# Side-chain requirements of a minibinder against a DUF433 domain-containing protein

The target was a DUF433 domain-containing protein from the Terrabacteria group.

Target sequence: MALKDLEQQLLSLSPSEKLQAIALLAQSLGSHWQGIEKTPRVCGGEARISHTRIPVWVLVEARRLGYTDTELLTSYPSITATDLAHACAYAEAHPDEIDLAIERNEVA

Starting minibinder: QSPRVRVGRALSKSLERAETRRELIRFIRTLERLLEENRGDKKIYGTIKIFLRLSKFLKKHNEEYSPENQ

Co-folded model of the target and the binder:
């Protein structure tokens, strides 16, 4: 089934139904963001780049230290520019979660 | 490339190879030594500190992931 077949159904939704659909899709993306996973047995369940042990909070903290995107991609050869973009988008959508993760891992 | 990026890349590769709890403990000890040796360089110190925090985080959660907690 192509997305085209769903288009007419989606566009025919009432304004209220469209908002609910947007919320469901955003929630689905939040729990399984493109390239970002939360797995209870991996990294304590914290958001991470799929198929890696690199949590989103690490990349956010590095950017706060002044790392450019190019420097991050060079320093973390296992991630791609797309992975970094997904991690940054996730962090922008979940700033309190990422700030808390950074704080929880601040102690030496 | 800047010194902090070279350090970051080297530490990232080393951490990818540290899969067991024992390997993470050894890597953490190395990072603690490097942190003291580089206290005078803010950018390198900050880079080492991030990897130290990440390595301790991974060690803490390695028991939750590994079927053998050894």
């Amino acid at each position: 089934m192509a997305l085209k077949d769903l288009e007419q159904q989606l566009l025919s939704l009432s304004p209220s139904e469209k908002l609910q659909a947007i919320a469901l899709l955003a929630q689905s993306l939040g729990s399984h963001w493109q390239g970002i996973e939360k797995t209870p047995r991996v990294c304590g369940g914290e958001a991470r780049i799929s198929h890696t042990r690199i949590p989103v909070w690490v990349l956010v903290e590095a950017r706060r230290l002044g790392y450019t995107d190019t420097e991050l991609l060079t320093s973390y050869p296992s991630i791609t520019a797309t992975d970094l973009a997904h991690a940054c988008a996730y962090a922008e959508a979940h700033p309190d979660e990422i700030d808390l993760a950074i704080e929880r891992n601040e102690v030496a | 490339q800047s010194p902090r990026v070279r350090v970051g890349r080297a530490l990232s590769k080393s951490l990818e190879r540290a899969e067991t709890r024992r390997e993470l403990i050894r890597f953490i000890r190395t990072l603690e030594r490097l942190l003291e040796e580089n206290r005078g360089d803010k950018k390198i110190y900050g880079t080492i500190k991030i990897f130290l925090r990440l390595s301790k985080f991974l060690k803490k959660h390695n028991e939750e992931y590994s079927p053998e907690n050894q």

All structures and binding outcomes described here were computed, and none was measured.

1. The first mutant, Q1L+L58E, altered the binder's N-terminus and a leucine in helix 3. Neither had assignable contacts, since the starting design could not be placed reliably on the target. The pair was predicted to be harmful, and the start remained the working design. The mutant's pose was also uncertain. A charge in place of a hydrophobic side chain may have been costly, but the edits were not separated.

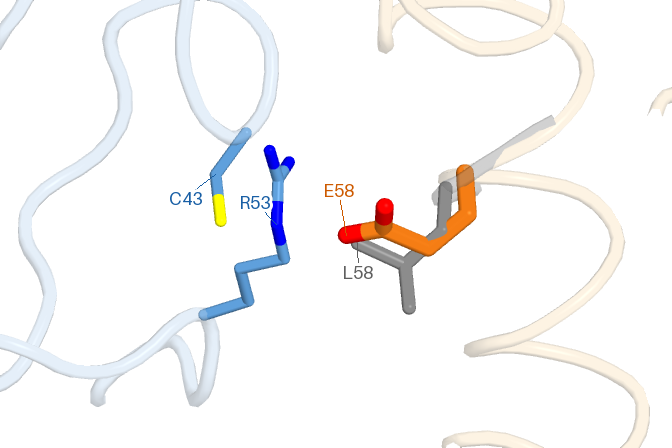
L58E is shown with target C43 and R53, the old side chain in gray, the new one in orange and target residues in blue. Each close-up shows one of several predicted models, with close polar atoms joined by dashes; the text goes by what most predictions agree on, which may be fewer bonds.

2. F57L replaced a phenylalanine in helix 3 whose partners were undefined. Predicted affinity was lower, and the edit was dropped. No dependable pose emerged, but because leucine is also hydrophobic, the loss suggested that the ring's size or shape mattered.

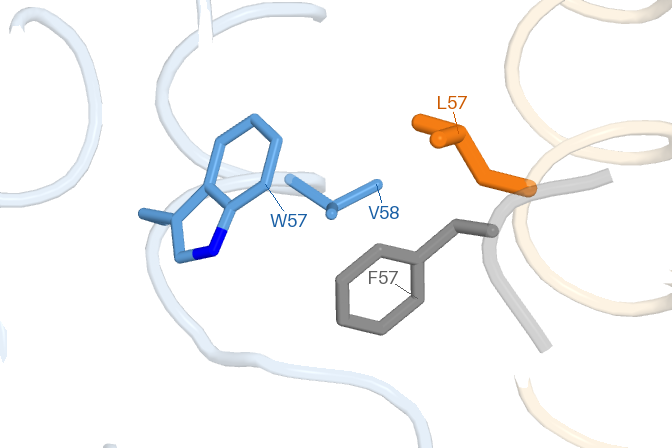
F57L is shown with target W57 and V58, the old binder laid onto the new pose.

3. K56I+H61V put branched hydrophobic residues at two polar positions of helix 3, neither with known contacts. The modelled interface deteriorated, and both edits were discarded. Placement remained unresolved. Branching close to the backbone can destabilize a helix, although neither edit could be blamed individually.

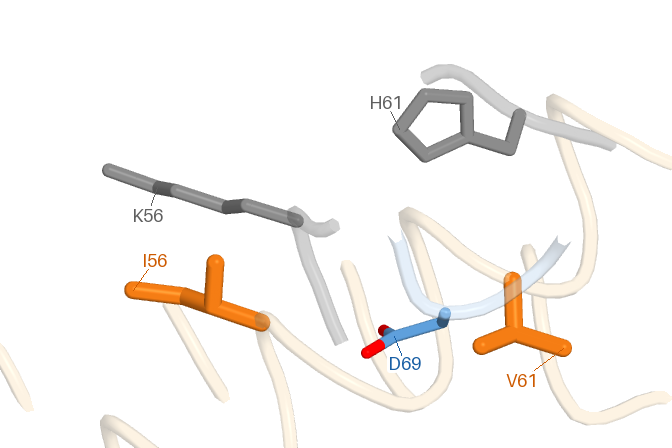
K56I+H61V is shown with target D69, the old binder laid onto the new pose.

4. Y65E exchanged a tyrosine in the binder's C-terminal loop, again without established partners, for an acid. It was predicted to be harmless but brought no gain and was not kept. The pose stayed uncertain, and the ring appeared dispensable in this background.

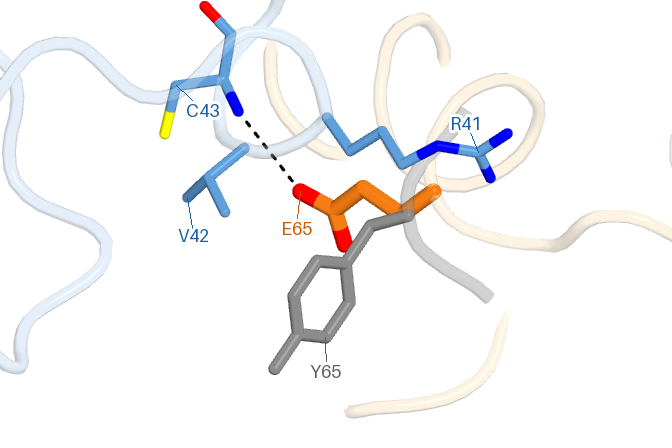
Y65E is shown with target R41, V42 and C43.

5. F57N gave the helix 3 phenylalanine, its contacts still unknown, a small polar replacement. This mutant had lower predicted affinity and was set aside. It offered no trustworthy geometry, but together with F57L it pointed to a preference for a large aromatic side chain.

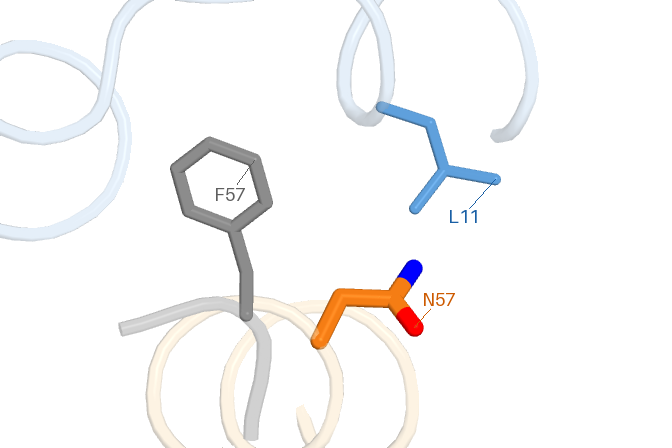
F57N is shown with target L11, the old binder laid onto the new pose.

6. R9F+E16N removed two charges from helix 1, where no target contacts could yet be assigned. The combination was predicted to be harmful and was not retained. With the mutant's placement also in doubt, contacts could not explain the loss.

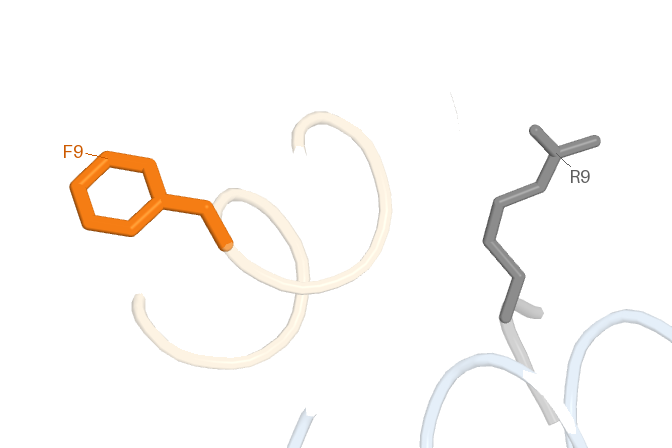
R9F is shown with the old binder laid onto the new pose and no target residue close enough to draw.

7. K13I+N62D replaced a lysine in helix 1 and an asparagine in the C-terminal loop, both without defined partners. The modelled interface improved, and this mutant became the working design. The binder now had a credible pose, in which D62 lay against target R53, formed a salt bridge with it and hydrogen-bonded to the backbone of target C43. Binder I13 only grazed target P77. The aspartate's contacts offered a plausible explanation, but the gain belonged to the pair.

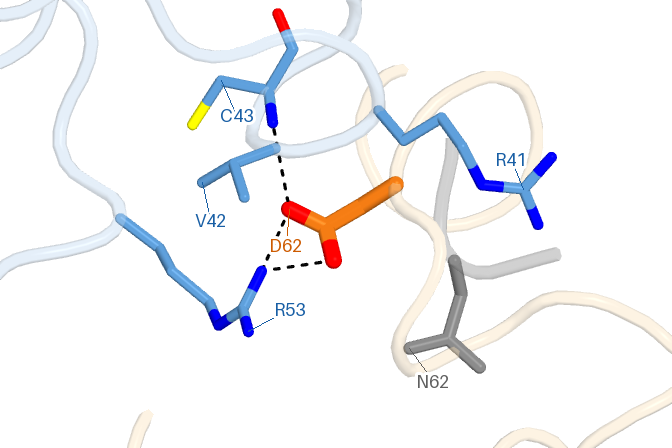
N62D is shown with target R41, V42, C43 and R53.

8. E64K reversed the charge of a loop glutamate that rested against target R53 and formed a salt bridge with it. Predicted affinity was much higher, and the edit was carried forward. Binder K64 still lay against that arginine, now bringing like charges together, so the local contacts did not explain the gain. One possibility was that a more positive binder better suited the target's overall acidity.

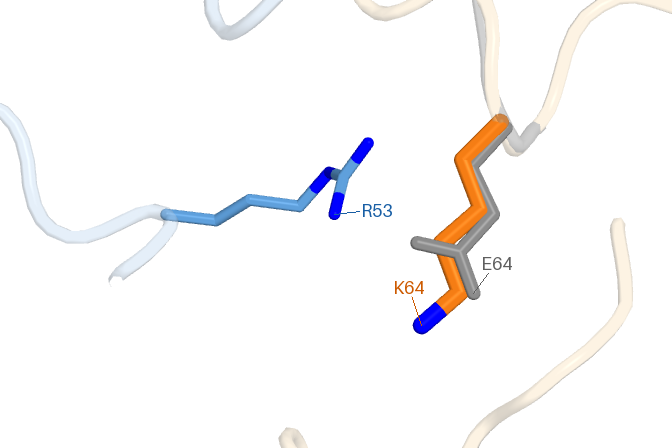
E64K is shown with target R53.

9. E63Q neutralized the neighbouring glutamate, which engaged target R41 through packing, a salt bridge and a hydrogen bond between backbones. Predicted affinity was essentially unchanged, and E63 was kept. Glutamine lost the salt bridge but preserved the packing and the backbone bond, implying that the charge contributed little.

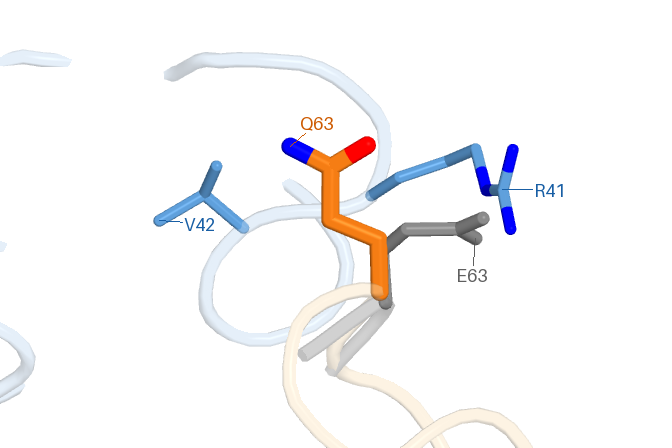
E63Q is shown with target R41 and V42.

10. L58F enlarged a helix 3 leucine that sat against target C43. The modelled interface deteriorated sharply, and leucine was retained. The phenylalanine touched target C43 and R53, while binder H61 lost its backbone hydrogen bond to target G44. The ring probably fitted poorly and displaced the end of the helix from this target loop.

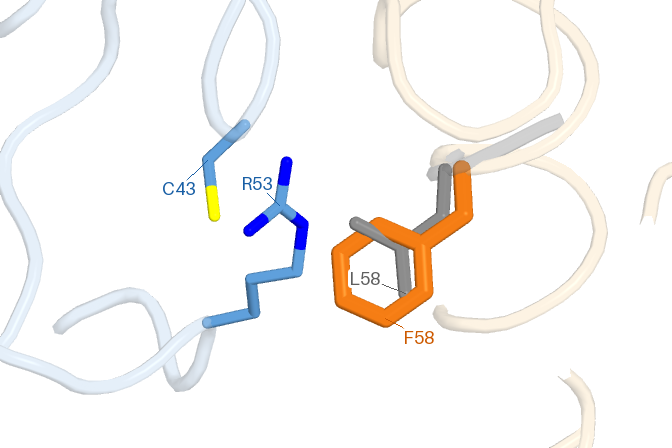
L58F is shown with target C43 and R53.

11. R53K changed the binder's own R53, in helix 3. This arginine formed a salt bridge with target E61, hydrogen-bonded to the backbones of target I102 and N105, and lay against N105, E106 and A108. The edit was predicted to be helpful and entered the working design. Lysine gave up the hydrogen bonds but paired with both target E61 and E106, packing against them and against W57 and N105. Its compact charged tip may have fitted better between the acids.

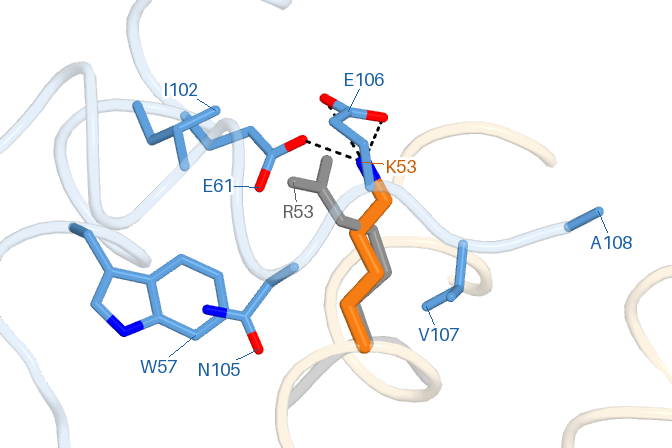
Binder edit R53K is shown with target W57, E61, I102, N105, E106, V107 and A108.

12. L58G removed the leucine side chain that met target C43. Predicted affinity was far lower, and the mutant was rejected. Glycine made no persistent contact. The backbone bond from binder H61 to target G44 disappeared, as did packing of binder F57 and D62 against target W57 and R53, respectively. New contacts from binder K49, I50 and L54 did not compensate. Glycine may also have loosened the helix, but taken with L58F, the result suggested a site sized for leucine.

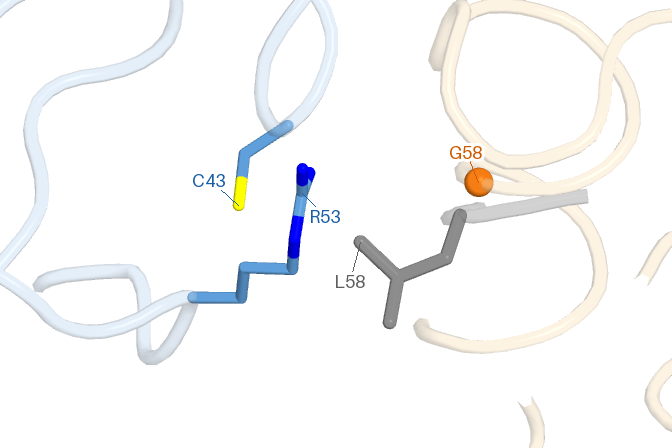
L58G is shown with target C43 and R53.

13. R4Y replaced a helix 1 arginine that hydrogen-bonded to the backbones of target L65 and G66, lay against Y67 and formed a salt bridge with E71. The modelled interface improved, and the working design took up the edit. Tyrosine packed against target Y67 and E71, with a backbone hydrogen bond to the former and a hydrogen bond to the latter. Binder V5 gained a backbone hydrogen bond to target S75 and binder L54 reached target W57, although binder I50 left target L65. The ring probably seated helix 1 better while preserving a polar link to the acid.

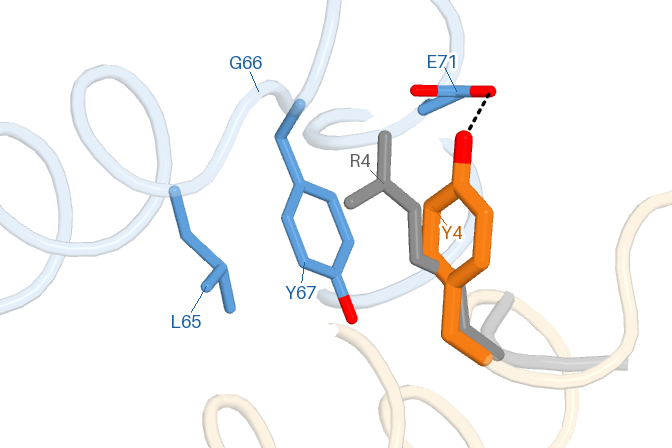
R4Y is shown with target L65, G66, Y67 and E71.

14. G46V added a side chain to a helix 3 glycine that only brushed target L65. The edit was predicted to be harmful and was left out. Binder V46 and I50 both packed against L65, and binder K53 and F57 reached target V107 and P55, respectively. However, binder Y4 lost its backbone bond to target Y67, and binder R9 and I50 lost their packing against target S75 and E61. The added bulk seemed to shift the binder, trading useful contacts for poorer ones.

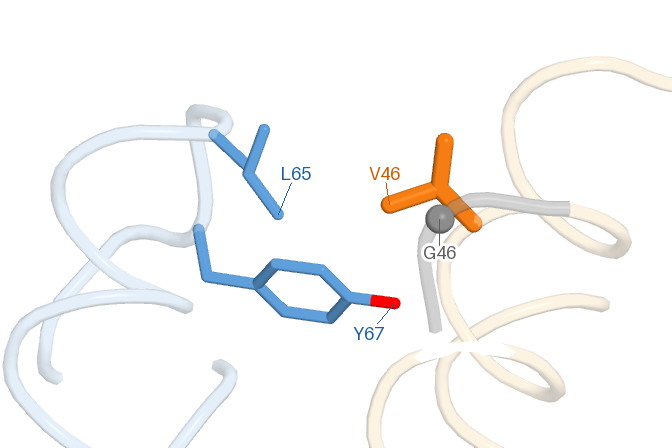
G46V is shown with target L65 and Y67.

15. K49R altered a helix 3 lysine in marginal contact with target E106 and A108. Predicted affinity stayed about level, so the lysine remained. Arginine formed salt bridges with target E61 and E106, and binder E63 gained one with target R41. Binder K53 already paired with the same acids, which may explain why another cation added little.

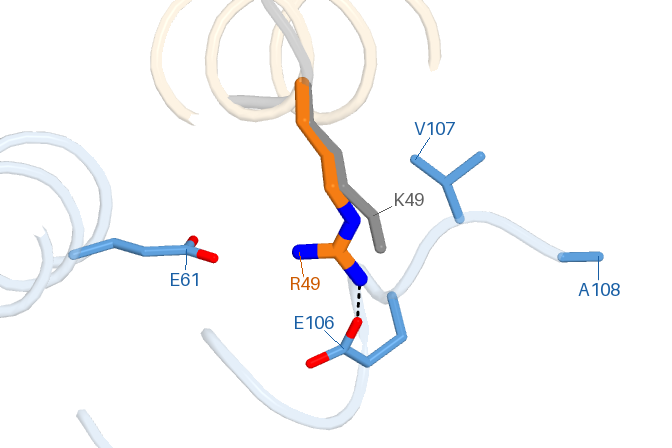
K49R is shown with target E61, E106, V107 and A108.

16. E16D shortened a helix 1 glutamate that hydrogen-bonded to target S78. The change was predicted to be harmless, without enough benefit to be adopted. Aspartate scarcely reached the serine, and binder L54 lost contact with target W57, while binder E63 gained a salt bridge with target R41. The bond to S78 was probably minor, or its loss was offset.

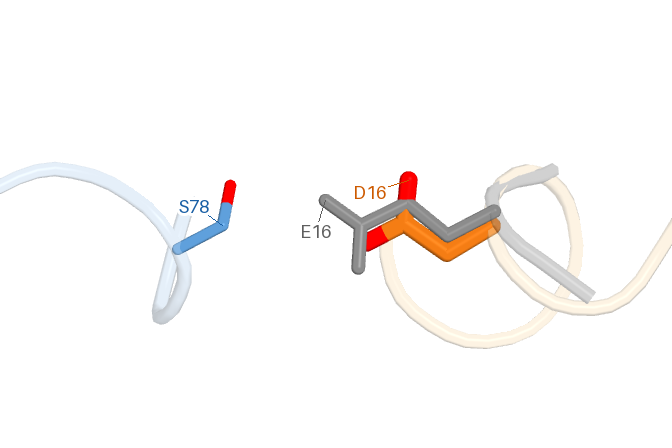
E16D is shown with target S78.

17. D62V put a hydrophobic residue in place of the loop aspartate, which lay against target V42 and R53, hydrogen-bonded to the C43 backbone and formed a salt bridge with R53. The modelled interface deteriorated severely, and D62 was kept. The mutant could no longer be positioned with confidence. Valine's side chain can supply neither polar interaction, which supported a role for the aspartate as an anchor.

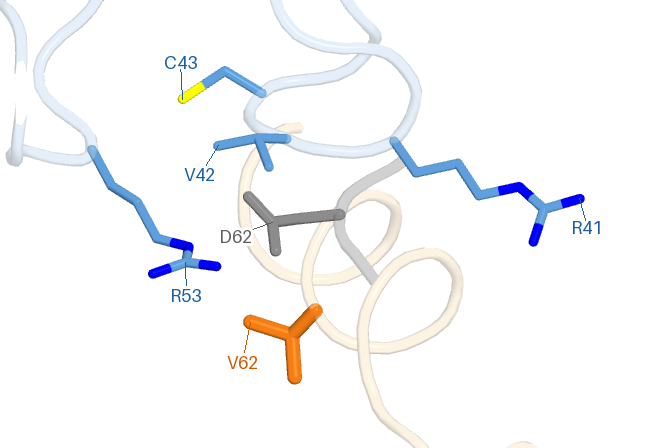
D62V is shown with target R41, V42, C43 and R53, the mutant laid onto the earlier design's pose.

18. K49H placed histidine where lysine skimmed target E106 and A108. The modelled interface neither improved nor deteriorated appreciably, and the working design stood. Histidine made only glancing contact with E106, while binder E63 gained a salt bridge with target R41. With lysine, arginine and histidine performing alike, binder position 49 appeared peripheral.

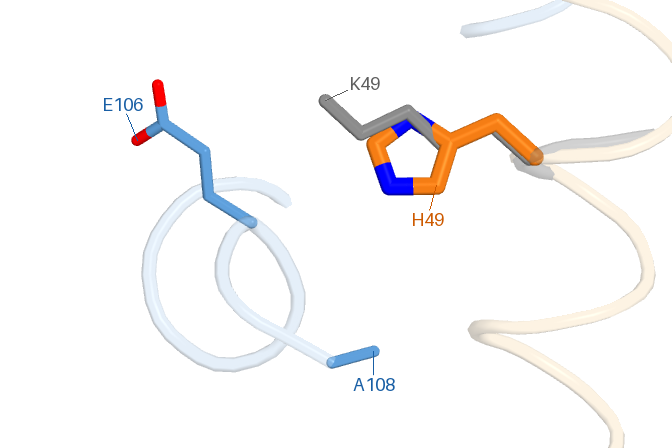
K49H is shown with target E106 and A108.

The best design overall was mutant 13, which carried R4Y+K13I+R53K+N62D+E64K. Its interface was modelled with confidence, and its predicted affinity was far higher than that of the start.

Final sequence: QSPYVRVGRALSISLERAETRRELIRFIRTLERLLEENRGDKKIYGTIKIFLKLSKFLKKHDEKYSPENQ

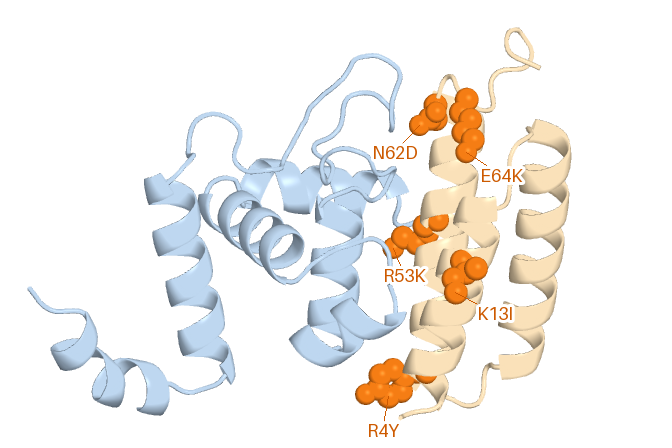
The whole final complex is shown with the target in pale blue, the binder in pale orange and the side chains that differ from the start as orange spheres.

Against the target loop spanning R41 to G44 and the nearby target R53, the predictions favored a precise fit. Binder position 62 called for aspartate, able to pair with the arginine and hydrogen-bond to the C43 backbone. Position 58 called for leucine against target C43, apparently allowing binder H61 to keep its backbone bond to target G44. Lysine was strongly preferred to glutamate at binder position 64, despite the adjacent positive charge.

Along the binder's helices, the predictions favored lysine at 53 between target E61 and E106, and tyrosine at 4 against target Y67 and E71. Phenylalanine was preferred at 57, where it finally lay against target C43, E46 and N105, although its alternatives were tested only before a pose was defined.

The choices to avoid, on these predictions, were valine at binder position 62, a ring or a missing side chain at 58, smaller residues at 57 and valine's bulk in place of glycine at 46. Positions 16, 49 and 63 tolerated the modest edits tried, and an extra salt bridge did not by itself raise predicted affinity.